Designing a minibinder against a DUF559 domain-containing protein

Our target is a DUF559 domain-containing protein from a marine sediment metagenome.

Target sequence: MRQSRQQRTPTTEPMENELSQFHGLVNEALDMAGIAHEDEYPISVGGKDYQLDCWLPEYYACVEADGKGHTGKLRKDKVRDALLDSAGIPTLRITQKMVDSNSAEELAVHLRLWVLSIFGTIDERRKRRENRDAMWD

Starting binder sequence: MKEEEYKEVVDIFKFLLSVPPSKILSKLMKKPSLFKPLLYFMKELIKDPKFKKKYPKEYKLVIKLLKFYKKKKKKKKKK

Predicted starting complex, target first:
Amino acid sequence: MRQSRQQRTPTTEPMENELSQFHGLVNEALDMAGIAHEDEYPISVGGKDYQLDCWLPEYYACVEADGKGHTGKLRKDKVRDALLDSAGIPTLRITQKMVDSNSAEELAVHLRLWVLSIFGTIDERRKRRENRDAMWD
Amino acid sequence: MKEEEYKEVVDIFKFLLSVPPSKILSKLMKKPSLFKPLLYFMKELIKDPKFKKKYPKEYKLVIKLLKFYKKKKKKKKKK
């Protein structure tokens, strides 16, 4: 659903509508899942400043609206996600393929299951990560 | 199970009642890291007789998901 209504002062550039629209679809899924989030959240980690697409304060985690339609995963994204994860901030990237393959309800299910998988303190999350290979038994 | 965990897990299953179980199962089978926490909590919930009594709709969903999981696990093992 587009948020380009006449009721608000335009704050986005016309060429950025697809990115804002994609971010809006991620926000819709977060809302449907009942997950509190803050957009374009500034944070400093490891001496570097980042802007998170969706900050999830209840879970100390972020969701990135990764709407790039074809290029592979960038090395910078992997380094960023690893740095945030080392600081106790896990990242879920919602890709264009996920949006194309899922309804908003299916994305909301994914989001609720993801936050369950990271639920708990940083120490508890680390322990679950270390045991991921054994989870299948 | 901690009381905080119990409340969060029950709230998750209340949300999941609005979604077809097949969509839930597809997410479980694609992401093992999502799978173990949910599977663990489902198994713990069915052991608690108060869960079935207090949350019968959620209980039925948990049972259905566990049955789907066991069928999918058997198909996966054959390969």

All structures here, and the effects of every sequence change, are computed rather than measured.

We begin with two swaps in the binder, E5I+Y69F, under which the interface is predicted to become weaker. Both make side chains less polar, in helices 1 and 4 respectively. Neither this candidate nor the starting design has a reliable position on the target, so contacts cannot tell us why. The start remains our baseline, the best design so far.

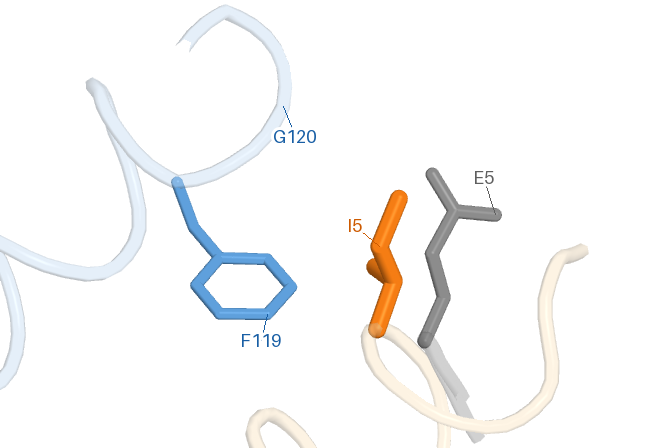
E5I near target F119 and G120, with the old side chain gray, the new one orange and target residues blue. The close-ups each come from a single predicted structure, whose polar contacts are dashed; a bond that most other predictions lack is treated as absent in the text.

Next, E4L+K76Y is expected to render the binder less potent at binding than the baseline. Charges in helices 1 and 4 give way to more hydrophobic groups, but the docking stays uncertain, and we keep neither swap.

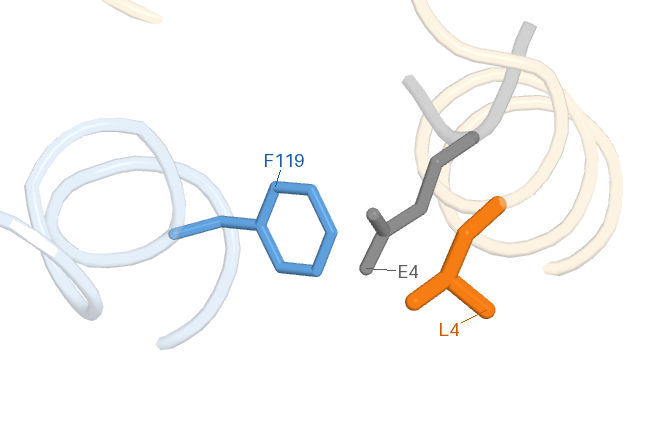
E4L beside target F119.

As far as predicted binding goes, L34G+Y69F is detrimental. Glycine removes a hydrophobic side chain from helix 3 and may loosen that helix. With a second swap present and no dependable pose, that is only a guess.

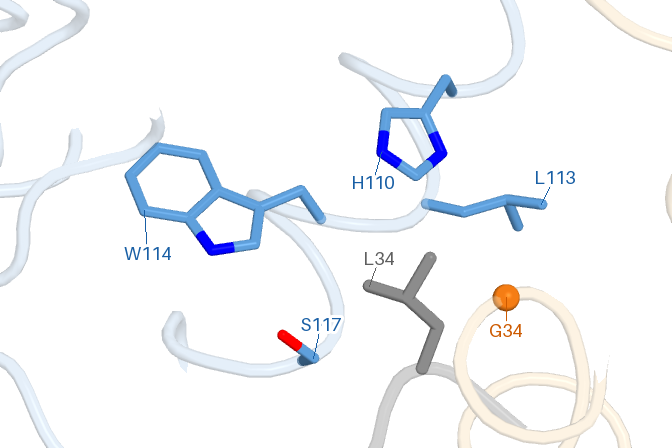
L34G with target H110, L113, W114 and S117.

With K2I+F15Y in place, modelled binding is weaker than for the baseline. The opening loop loses a charge, and a ring on helix 1 gains a hydroxyl. Again we have no trustworthy contacts to explain the result.

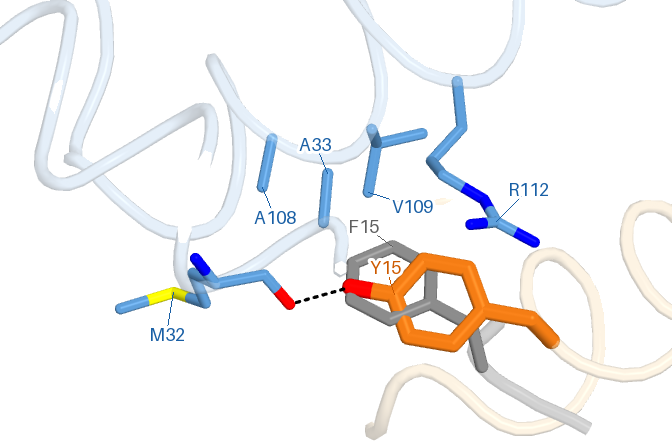
F15Y among target M32, A33, A108, V109 and R112.

With K76M, the binder appears in the prediction to hold the target about as tightly. The methionine, near the end of helix 4, makes no consistent contact with the target, and we stay with lysine.

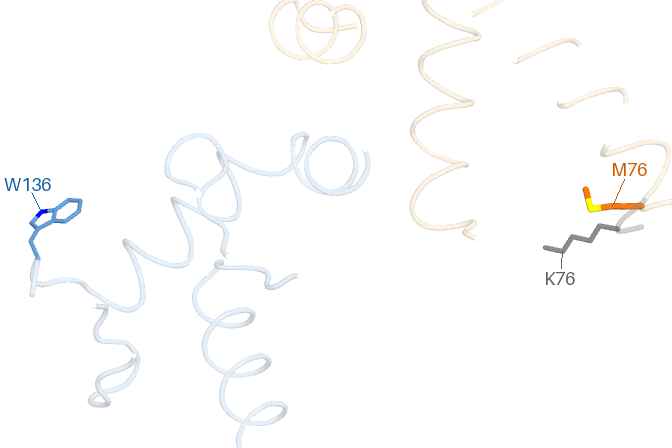
K76M with target W136.

Under F41Q+K76L, the interface is predicted to become neither stronger nor weaker. Helix 3 trades a ring for a polar amide, while helix 4 trades a charge for leucine. The binder's placement is unresolved, and the baseline stands.

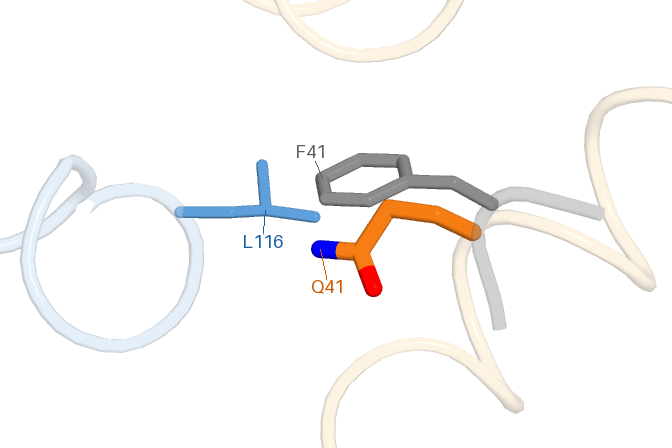
F41Q beside target L116.

F15D+M29K is expected to make the binder less potent at binding. It puts charges in place of hydrophobic residues in helices 1 and 2. That could cost packing within the binder or against the target, but the pose is too uncertain to say.

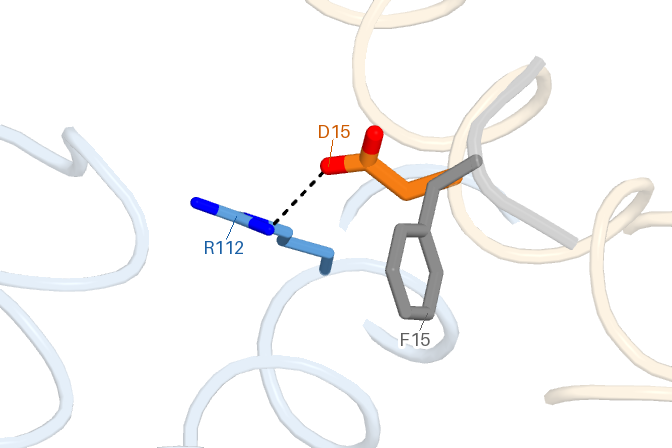
F15D near target R112, with the old binder laid onto the new pose.

For computed binding, L16Q+Y69F is detrimental. A leucine on helix 1 turns polar, a tyrosine on helix 4 loses its hydroxyl, and no clear pose emerges. Y69F has now appeared in three losing pairs, but never alone, so we cannot assign it the blame.

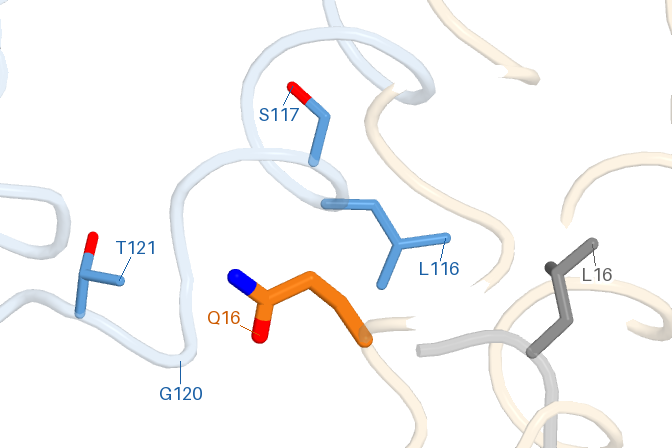
L16Q near target L116, S117, G120 and T121, with the old binder laid onto the new pose.

With F15L in place, predicted binding is stronger than for the baseline. We now have a well-defined complex, in which L15 on helix 1 rests against target A108 and V109. Leucine plausibly suits these small hydrophobic side chains, though that does not explain why the phenylalanine version failed to settle. This becomes our baseline.

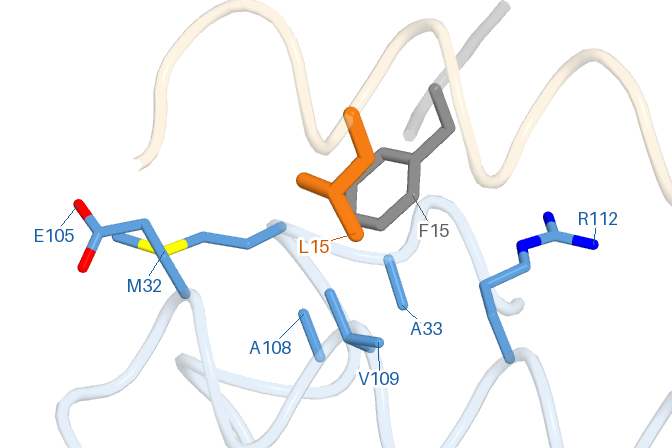
F15L among target M32, A33, E105, A108, V109 and R112.

With E8R+I12T, both on helix 1, the modelled binder appears to bind more tightly. The old E8 forms a salt bridge with target R112. R8 pairs with target E58 instead and makes a backbone hydrogen bond to R112, while keeping the hydrogen bond to target Y59 and the packing against Y59 and F119.

Meanwhile, where I12 lies against target R112 and L113, T12 hydrogen-bonds to R112 and touches both it and L116. Elsewhere, binder L15 reaches target A33, binder L34 reaches target W114, and binder K27 trades packing against target E106 for a hydrogen bond to N102. The added polar bonds may explain the gain, but we cannot separate the swaps. We carry both forward.

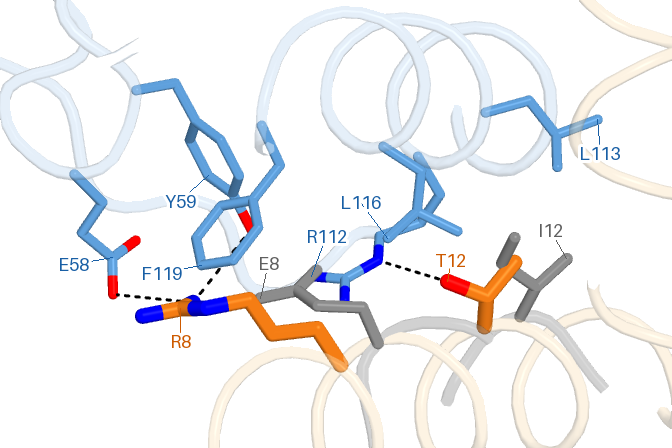
E8R+I12T with target E58, Y59, R112, L113, L116 and F119.

Under F41W, the interface is predicted to become weaker. Either ring on helix 3 sits against target L116, so the larger one finds no new partner, and binder I24 loses contact with target E106. Perhaps the extra bulk shifts the binder. We keep phenylalanine.

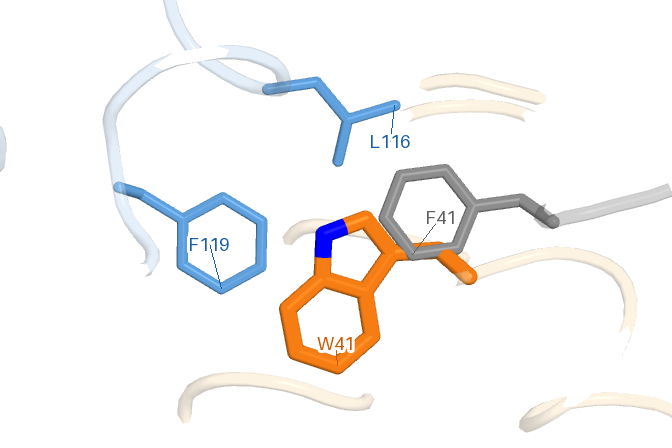
F41W beside target L116 and F119.

R8E+P20F is expected to render the binder far less potent at binding. The pose itself becomes unreliable, so we can no longer trace the links from position 8 to target E58, Y59, R112 and F119. Binder P20 has no regular target partner in the baseline, but proline may hold its loop in shape. Either swap could be responsible, and we take neither.

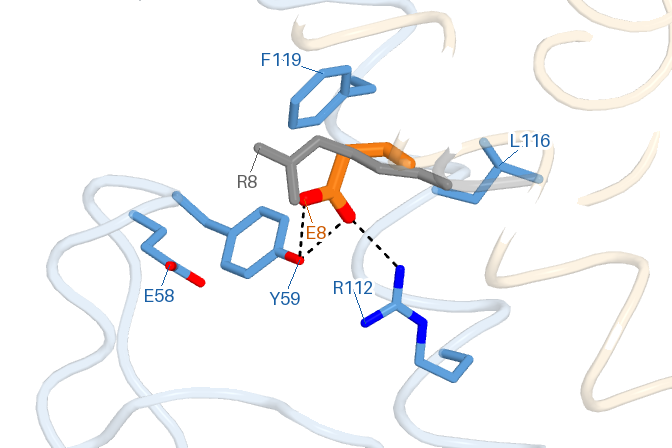
R8E with target E58, Y59, R112, L116 and F119.

As far as predicted binding goes, L15F+K77A is beneficial. The restored phenylalanine keeps leucine's contacts with target A33, A108, V109 and R112, and extends to M32. Position 77, on helix 4, has no lasting target contact either way. Binder P20 now meets target E105, and binder K23 meets E105 and E106. However, binder R8 loses its hydrogen bonds to target Y59 and R112, and binder V9 leaves target L116.

Remember that leucine beat phenylalanine earlier. The larger ring may pay off only once its surroundings have changed, although K77A could also contribute. Both swaps enter the baseline.

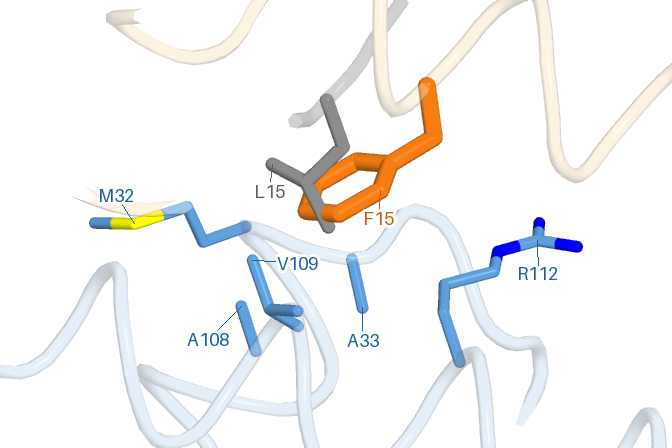
L15F among target M32, A33, A108, V109 and R112.

With K27Y in place, computed binding is weaker than for the baseline. The lysine on helix 2 hydrogen-bonds to target N102 and H110 and lies along E106, V109 and H110. Tyrosine retains only E106 and H110 as partners. Nearby, binder S26 loses its hydrogen bond to target E106, and binder P20 and K23 lose packing against E105. A new salt bridge from K23 to target E105 and a hydrogen bond from binder K30 to target N102 apparently do not compensate. A flexible, positive side chain seems better suited to this acidic patch, so lysine stays.

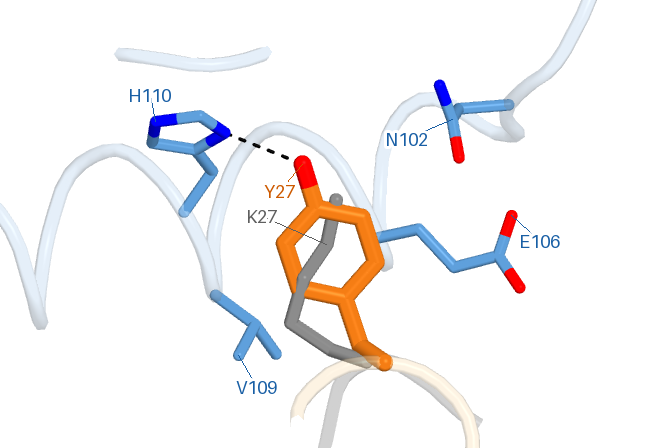
K27Y with target N102, E106, V109 and H110.

With E4R+R8E, the binder appears in the prediction to bind more tightly. On helix 1, E4 has no steady partner, whereas R4 lies against target F119 and forms a salt bridge with D123. E8 keeps the packing against target Y59 and F119 and recovers the hydrogen bond to Y59, while binder F41 loses touch with F119. The new salt bridge is a plausible cause, though neither swap is tested alone. We keep both.

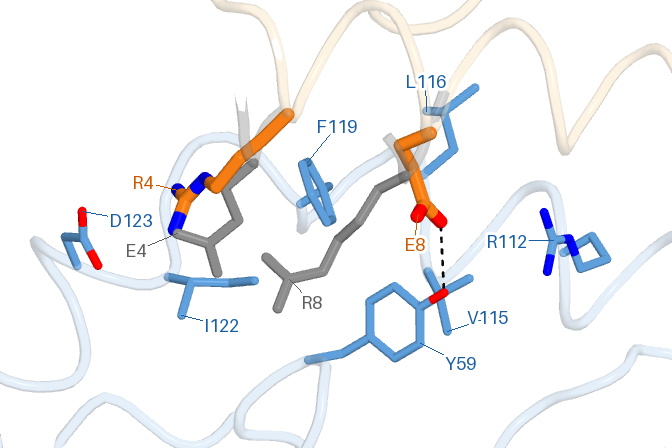
E4R+R8E with target Y59, R112, V115, L116, F119, I122 and D123.

Under P20F+F41Y, the modelled interface becomes weaker. The loop proline only grazes target E105, and phenylalanine there finds no stable contact. Y41 meets target L116 just as F41 does. The contacts explain little, though a looser loop or a hydroxyl beside a hydrophobic patch could be costly. The baseline holds.

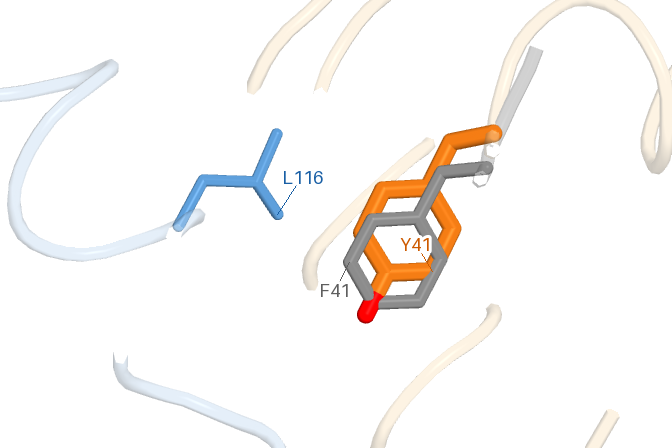
F41Y beside target L116.

L16T is predicted to leave the binder far less potent at binding. Leucine on helix 1 sits against target V109, which the shorter, polar threonine only brushes. Binder E8 gains a salt bridge with target R112, and both E8 and binder V9 pick up target L116, yet these do not rescue it. We can infer that leucine's hydrophobic reach matters, and threonine may also destabilize the helix. We keep leucine.

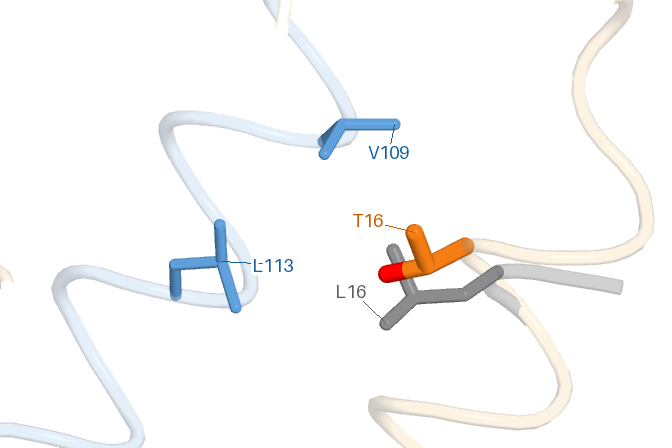
L16T near target V109 and L113.

The best design overall is therefore the candidate that introduced E4R+R8E. Positions 8 and 15 have returned to their original residues, so its net change is E4R+I12T+K77A. It has a confidently modelled interface and is predicted to bind far better than the start.

Final sequence: MKEREYKEVVDTFKFLLSVPPSKILSKLMKKPSLFKPLLYFMKELIKDPKFKKKYPKEYKLVIKLLKFYKKKKKKKAKK

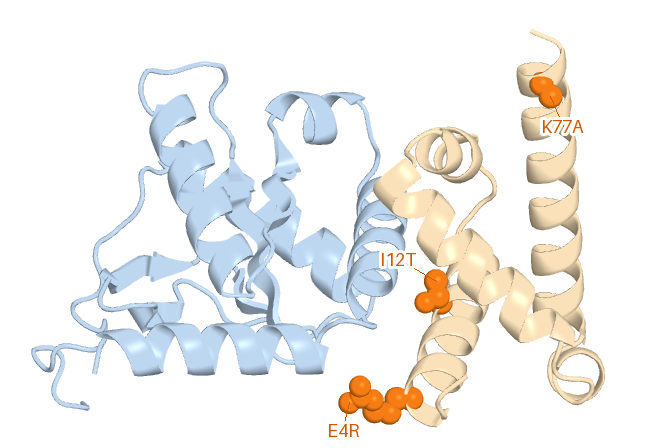
The final complex, with the target pale blue, the binder pale orange and side chains that differ from the start as orange spheres.

So what does this target want? The predictions favor hydrophobic cover along the target helix that runs through V109, L113 and L116. Binder F15, L16 and V19 gather around target V109, with F15 also reaching target M32 and A33. Position 15 suits leucine or phenylalanine, apparently depending on context. From binder helix 3, L34 and L38 cover target L113, P37 meets target S117, and F41 meets target L116.

Around that core, the predictions favor matched polar groups on the binder: arginine at 4 for target D123, a side chain at 8 that lies against target Y59 and F119 and can hydrogen-bond, and lysine at 27 near target E106 and H110. Threonine at 12 fits beside target R112, though its separate contribution is unknown. They argue against a short polar residue at 16, tyrosine at 27 and tryptophan at 41. Less certainly, since that swap never comes alone, they also argue against replacing the loop proline at 20 with phenylalanine.